# A nanobody against an actinomycete acyl carrier protein

The target is an acyl carrier protein from Actinomycetes.

Target sequence: MTTVSLDTIADDLRDPSLQLESALEGLDITEATSLTHDLQMDSLALVDFIVFLEGKYDISVADERLASIDTIGDVVALVNDLVAGGESLVNG

Starting nanobody, numbered sequentially along the chain: QVQLQESGGGLVQPGGSLRLSCTASESIADFITVGWYRQISGKERELVARIIVVYDRPDYSDSVKGRFTITRDNTKNTVYLQMNSLKRGDTAVYYCNALRLRDGRFHMIWGQGTQVTVSS

Modelled complex:
């Protein structure tokens, strides 16, 4: 079972394709960091981020799961849950 | 309150076709995703097809790929599901669904559902 860390997700946010450089300037990413309030993500940024995660971690994020997402901590938990469950089903 | 209204369900023979429509009370261009779920009797509700709106990118469940096509018309605030080569296993209540961002949170919006019955 692979565990994706907060630091790994924080590094993912720096990917140029997400265009978050300005929002990340001077910001210390914690589990409590809000996607919309702290990172100021709009709809495009959120979709870009979710699509990025799906590609990088080979996961599929159901819309129902997004309804419970608010912080980077929620994202870390979501990715770890999907990698564990989805990887098992796909590889089985 | 955003409202979704489905139409186009009905009875059809195996191999037949139906087109479902879903009209939103607000612009569908502002949704994150819009699409269709279904609930086959005795099973959990499952994704059929959705459009990732900002990318105009359809996404299909494996069970319907090649048979169903999702499209949209932003000027009519309407999304369509063209269902071809229908099978008895497609019998279900089909729900329109949208995901939107409001007040910093994702919210799912559901229609009331429309019955599709594939029977000979």
């Amino acid at each position: 079972m692979t565990t994706v860390s907060l630091d790994t997700i924080a590094d993912d946010l720096r990917d140029p394709s997400l265009q978050l450089e300005s929002a990340l300037e001077g910001l210390d990413i914690t589990e409590a960091t809000s996607l919309t309030h702290d990172l100021q993500m709009d709809s495009l940024a959120l979709v870009d981020f979710i699509v990025f995660l799906e590609g990088k971690y080979d996961i599929s994020v159901a819309d129902e799961r997004l309804a419970s997402i608010d912080t980077i901590g929620d994202v870390v938990a979501l990715v770890n849950d999907l990698v564990a469950g989805g990887e098992s089903l796909v590889n089985g | 309150q955003v409202q979704l209204q489905e139409s186009g369900g009905g009875l059809v023979q195996p191999g037949g076709s139906l087109r479902l429509s879903c009209t939103a009370s607000e612009s569908i261009a502002d949704f994150i995703t819009v699409g269709w779920y279904r609930q086959i009797s005795g099973k959990e509700r499952e994704l059929v097809a959705r459009i990732i709106v900002v990318y105009d990118r359809p996404d299909y469940s494996d069970s319907v790929k090649g048979r169903f096509t999702i499209t949209r018309d932003n000027t009519k605030n309407t999304v369509y599901l063209q269902m071809n080569s229908l099978k008895r296993g497609d019998t279900a209540v089909y729900y329109c669904n949208a995901l939107r961002l409001r007040d910093g949170r994702f919210h799912m919006i559901w229609g009331q559902g429309t019955q599709v019955t594939v029977s000979s």

Every structure and binding outcome here is a computed prediction, not a measurement.

## The binder's loops across the target face

The first variant pairs I32L in CDR1 with L101P in CDR3. The binder's Ile32 rests against target Ser43, and its Leu101 against target Leu46. In this model, the pair appears to leave the binder far worse at binding, with no reliable docked arrangement. Proline restricts the backbone and may distort CDR3, though the change at 32 could also contribute.

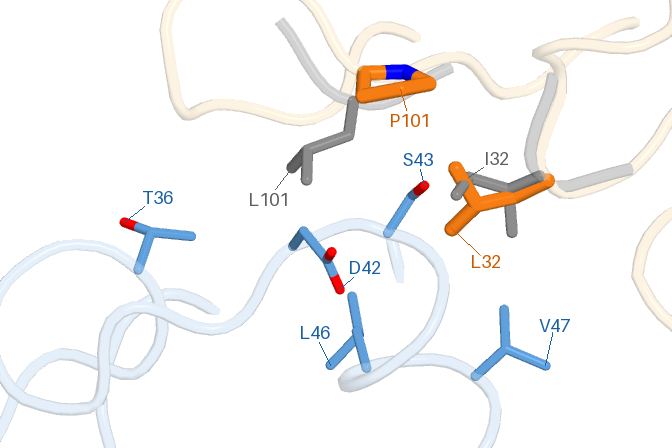
Replacements I32L and L101P near target Ser43 and Leu46, with old side chains gray, new ones orange and target residues blue. Each close-up shows one of several predicted models, with close polar atoms joined by dashes; some don't hold up in repeat predictions, and the text doesn't count them.

Next come L99I and R105E, both in CDR3. Leu99 lies against target Asp63 and Leu66, while Arg105 forms a salt bridge with target Asp70. Together they make for a much worse predicted binder, which the model cannot place with confidence. Glutamate would set one negative charge against another, but isoleucine's branching near the backbone could also spoil the fit.

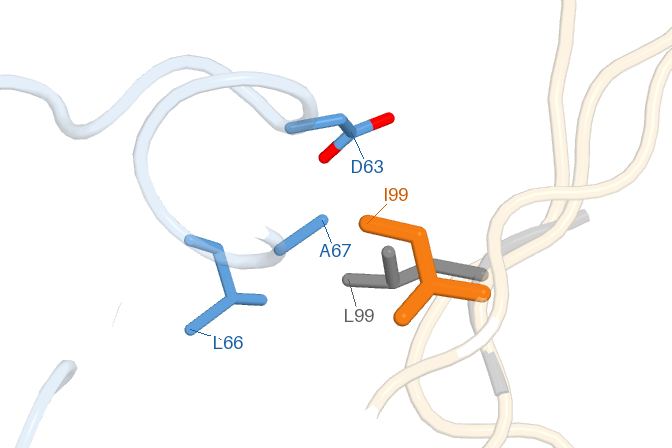
L99I beside target Asp63, Leu66 and Ala67.

Another variant combines Y55F in CDR2 with G104T in CDR3. Tyr55 covers target Val47 and Val51 and hydrogen-bonds to Asp48; the backbone of Gly104 hydrogen-bonds to target Thr36. When both are applied, predicted binding weakens sharply, and no convincing complex emerges. Phenylalanine lacks the hydroxyl to offer Asp48, and threonine may strain a loop shaped around glycine. Either could be responsible.

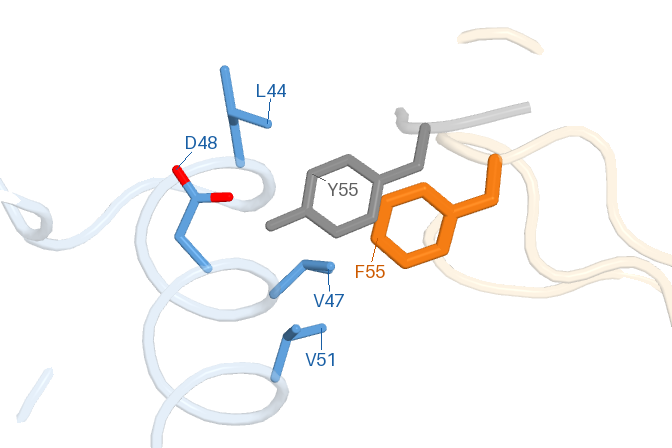
Y55F beside target Val47, Asp48 and Val51.

G104L changes only that glycine, whose backbone meets target Thr36. With it, the binder is expected to hold the target less firmly. The hydrogen bond survives, the leucine settles against target Thr36 and His37, and binder Leu99 reaches target Ala67. These added contacts do not explain the loss, although a cost to the loop's conformation is possible.

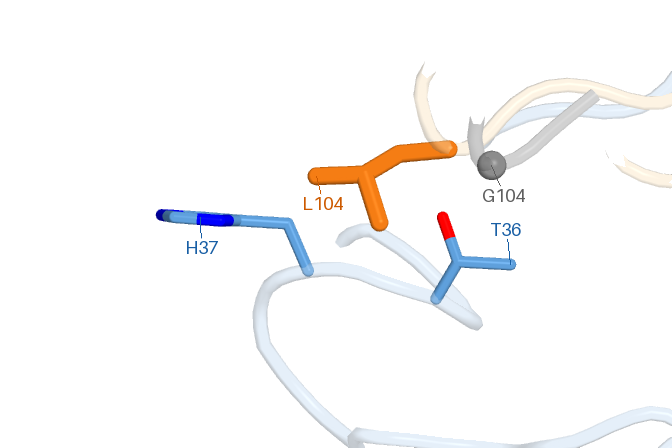
G104L beside target Thr36 and His37.

I32F and G104F put aromatic rings in place of the isoleucine on target Ser43 and the glycine by target Thr36. In this model, they appear to leave the binder about as good at binding as before. Phe32 extends from Ser43 to target Leu46 and Val47, while Phe104 keeps the backbone bond and leans on Thr36 and His37. Both rings fit, but their effects may be small or may cancel. The starting design remains the running best.

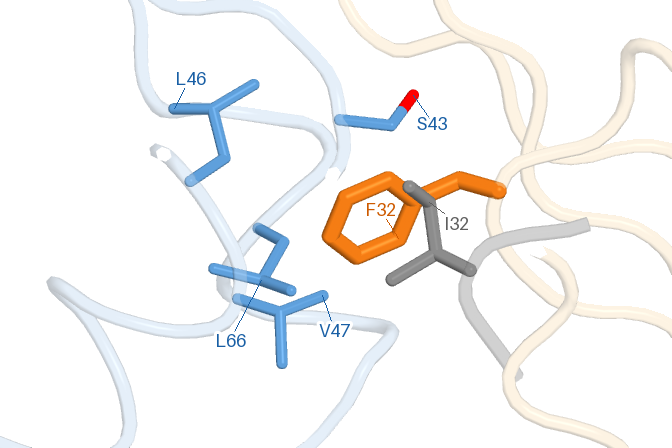
I32F among target Ser43, Leu46, Val47 and Leu66.

## CDR3 and the patch at Leu66 and Ala67

R105K and F106L alter neighbors in CDR3. Arg105 pairs with target Asp70, and Phe106 sits on the nonpolar patch of target Leu46, Leu66 and Ala67. Against the target, the two make for a better predicted binder, which becomes the running best. Leu106 covers the same patch, Lys105 has no stable partner in this structure, and binder Leu99 gains contact with Ala67. A smaller hydrophobic side chain may let the loop seat better, though neither replacement is tested alone.

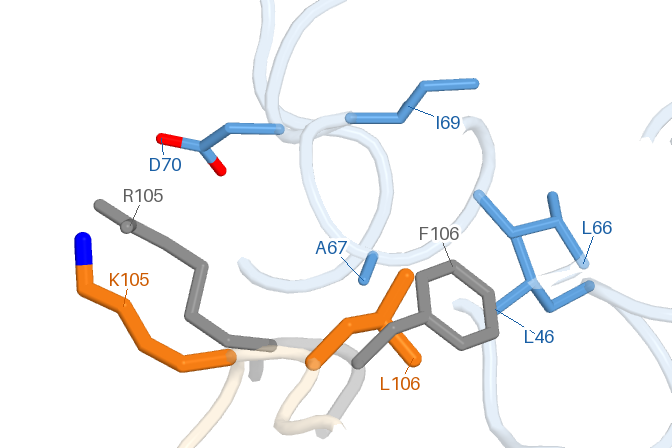
F106L and R105K near target Leu46, Leu66, Ala67 and Asp70.

L101R and L106D replace two CDR3 leucines. In the running best, Leu101 touches target Thr36 and Asp42, and Leu106 covers target Leu46, Leu66 and Ala67. When they are applied, the interaction should weaken drastically, and the model finds no dependable docking. Burying aspartate against nonpolar side chains is probably costly. Arginine might pair with Asp42, but its own effect cannot be separated.

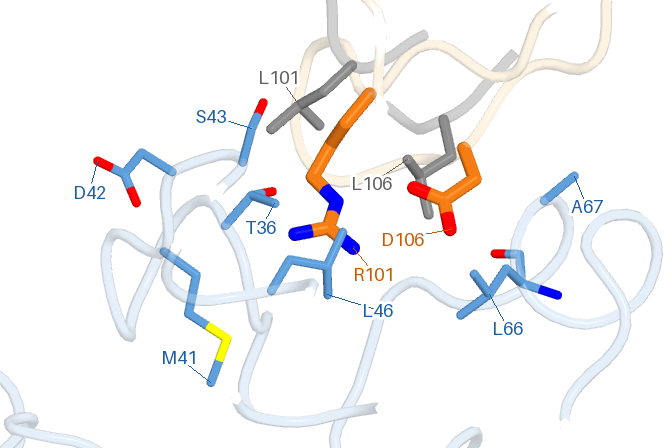
L101R and L106D, laid onto the earlier design's pose, near target Thr36, Asp42, Leu46, Leu66 and Ala67.

R100G and K105R change CDR3 residues that have no persistent target contact in the running best. With them, the binder is predicted to hold the target about as firmly, and neither is kept. The new residues also find no lasting partner, while binder Leu101 loses target Asp42 and Leu106 loses target Leu46. Since arginine returns at little apparent cost, the earlier gain may owe more to F106L, though R100G clouds the comparison.

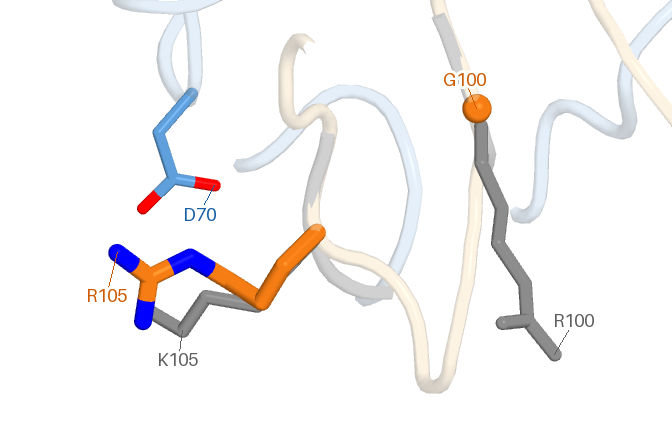
K105R and R100G, with target Asp70.

## Around target Val47

I52L is a lone replacement in CDR2, where Ile52 only grazes target Val47. In this model, it appears to leave the binder better at binding, and it joins the running best. Leu52 now sits properly against Val47, although binder Leu99 loses touch with target Asp63. Moving the branch one carbon outward probably brings the same nonpolar bulk closer to the valine.

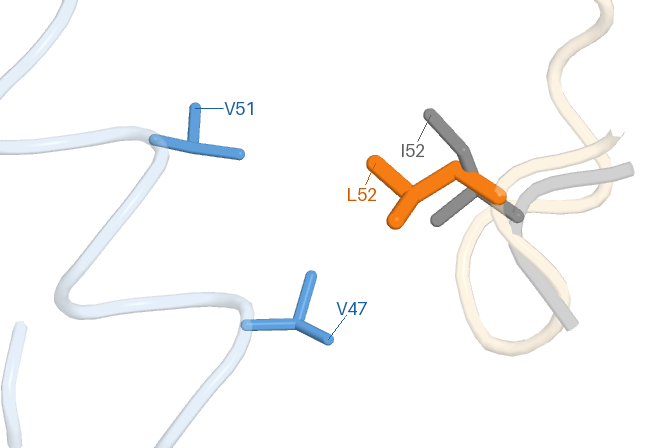
I52L beside target Val47 and Val51.

I32F returns, now with Y55T. Binder Ile32 touches target Ser43 and Val47, while Tyr55 spans target Val47 and Val51 and bonds to Asp48. The combination makes for a far worse predicted binder, without a trustworthy bound structure. Phe32 is tolerated in an earlier background, so suspicion falls on threonine, which is likely too short to do the tyrosine's work.

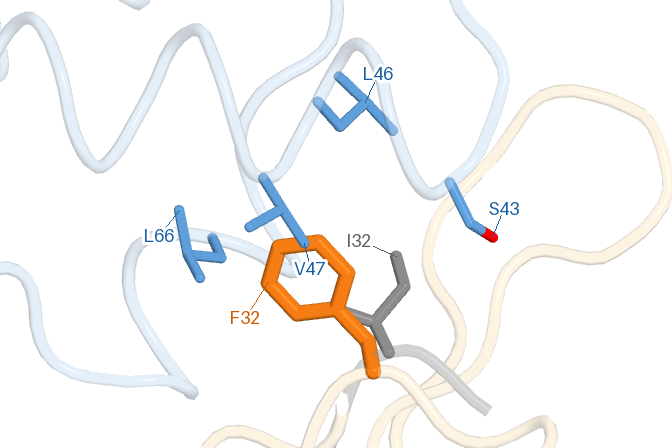
I32F near target Ser43, Leu46, Val47 and Leu66.

The next variant carries V54A in CDR2 and R100Q in CDR3. Val54 contacts target Leu44 and Val47, whereas Arg100 has no regular partner. When both are applied, binding should strengthen, and both enter the running best. Ala54 keeps only Val47, and Gln100 stays clear of the target. Binder Leu101 picks up target Leu46 as Leu106 lets it go. Less bulk at 54 may ease the fit, but the contacts do not settle which replacement helps.

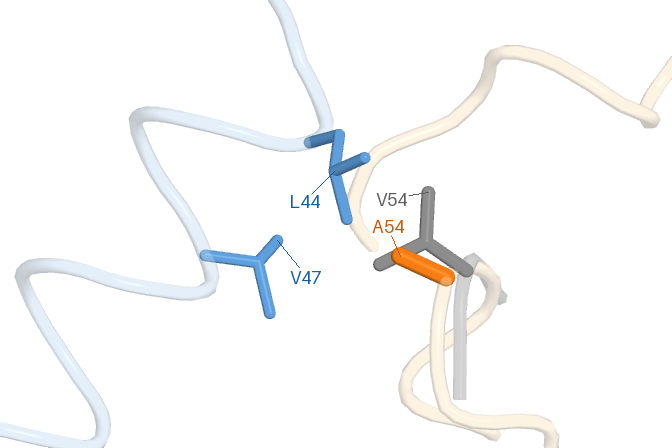
V54A beside target Leu44 and Val47.

## Target Asp63 and the rim of the interface

R50G removes the CDR2 arginine that forms a salt bridge with target Asp63. With it, the modelled binder holds the target less firmly. Gly50 scarcely reaches Asp63, and binder Asp59 now hydrogen-bonds to that residue's backbone, bringing like charges close. The hydrogen bonds from binder Thr33 to Asp63 and from binder Tyr37 to target Glu64 disappear. Binder Ile32 also loses target Val47, although Leu106 regains Leu46. The arginine seems both to balance charge and to organize the surrounding polar network.

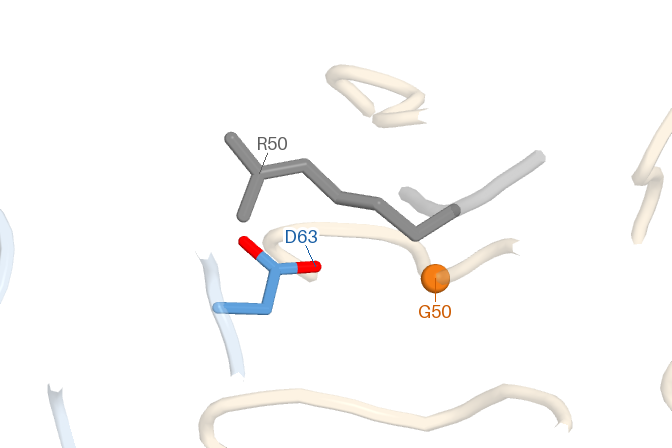
R50G beside target Asp63.

D56N in CDR2 and H107Q in CDR3 replace residues with no sustained target contact. In this model, they appear to leave the binder no better or worse at binding, and are not retained. Neither new side chain engages the target; binder Leu106 gains target Leu46, and Ile32 loses target Ser43. Mild polar changes outside the contact surface probably matter little.

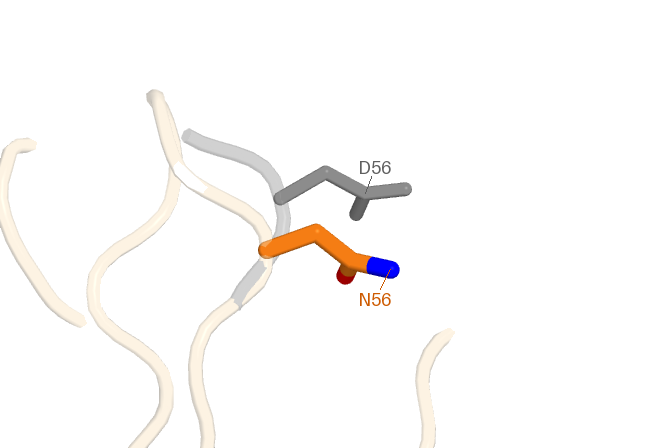
D56N, with no target residue close enough to be drawn.

A29L enlarges a CDR1 residue that has no consistent contact with the target. It makes for an essentially unchanged predicted binder, so the running best stands. Leucine finds no partner either, and its added nonpolar surface presumably goes unused.

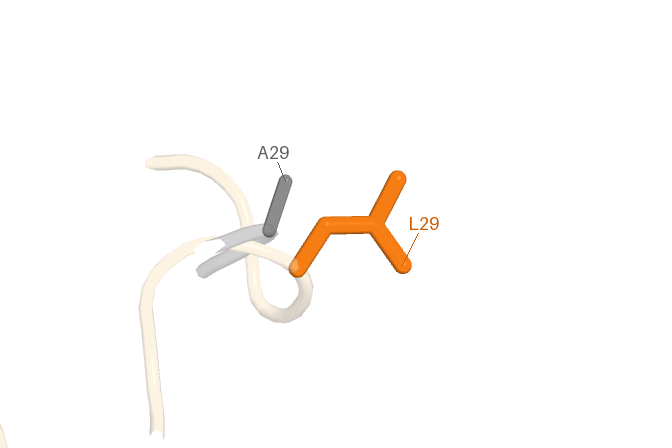
A29L, with no target residue near enough to be drawn.

L99D acts on the CDR3 leucine now lying against target Leu66 and Ala67. When it is applied, predicted binding weakens severely, and the model no longer settles on a complex. Aspartate would put a negative charge on a nonpolar patch, close to the target's own Asp63. Lost hydrophobic contact and repulsion probably both contribute.

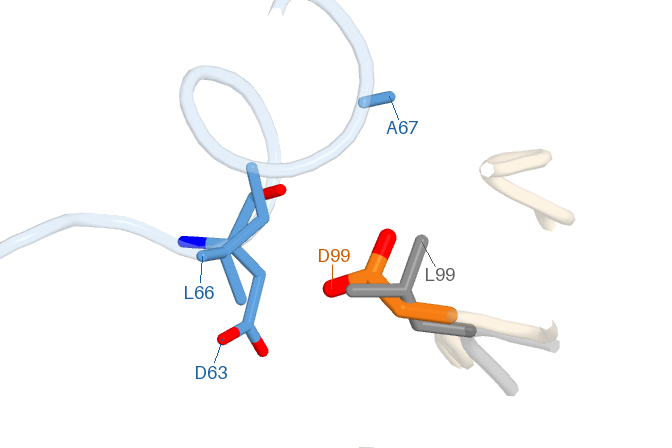
L99D beside target Asp63, Leu66 and Ala67.

R50H comes with M108N in CDR3. Arg50 pairs with target Asp63, and Met108 lies along target Asp63, Glu64 and Ala67. With both, the binder is expected to hold the target far less firmly. His50 touches and hydrogen-bonds to Asp63 but forms no salt bridge, Asn108 retains only Ala67, and binder Leu106 loses target Leu66. The missing charge fits the result for R50G, and the shorter, polar side chain at 108 may add to the damage.

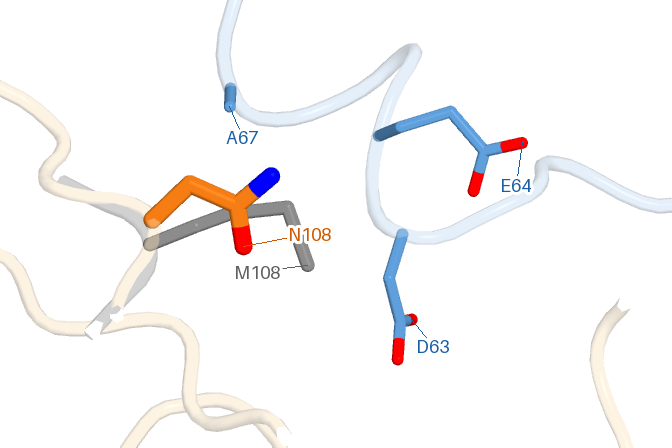
M108N beside target Asp63, Glu64 and Ala67.

## What the target wants

The best design overall carries I52L, V54A, R100Q, R105K and F106L. It is predicted to bind far better than the start, with a confidently modelled interface.

Final sequence: QVQLQESGGGLVQPGGSLRLSCTASESIADFITVGWYRQISGKERELVARILVAYDRPDYSDSVKGRFTITRDNTKNTVYLQMNSLKRGDTAVYYCNALQLRDGKLHMIWGQGTQVTVSS

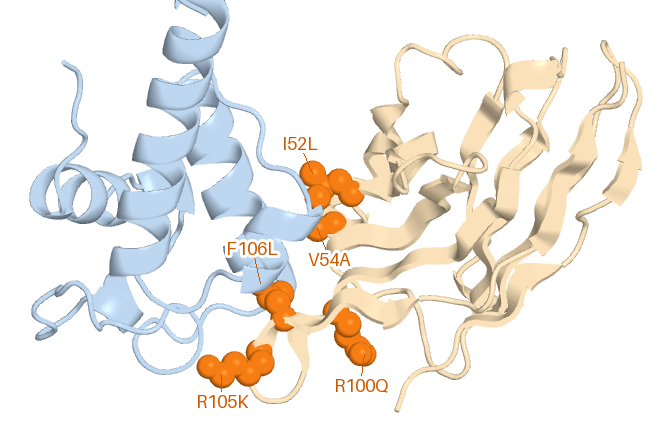
The final complex, with the target pale blue, the binder pale orange and side chains that differ from the start as orange spheres.

The predictions favor well-fitted nonpolar side chains on two target patches. At Val47, they favor binder Leu52, alongside Ile32, a small Ala54 and Tyr55, which also reaches Val51 and bonds to Asp48. At Leu66 and Ala67, they favor leucines at binder positions 99 and 106, flanked by Met108, with Leu101 on target Thr36, Asp42 and Leu46. The clearest single-replacement evidence is for 52 and 99; the other preferences rest on paired changes or on contacts alone.

The target's acidic residues call for complementary partners: binder Arg50 and Thr33 at Asp63, and framework Tyr37 at Glu64. Binder Lys105 does form a salt bridge with target Asp70 in the final model, but this contact comes and goes and seems less important than Arg50's. Glycine is sufficient at 104, where the backbone bonds to target Thr36.

The predictions argue against removing Arg50 or putting an acid at 99 and, less directly, against acids at 105 or 106 and changes to Tyr55 or Leu101. Extra bulk at 29, 32 or 104 shows no predicted benefit, even where it adds contacts.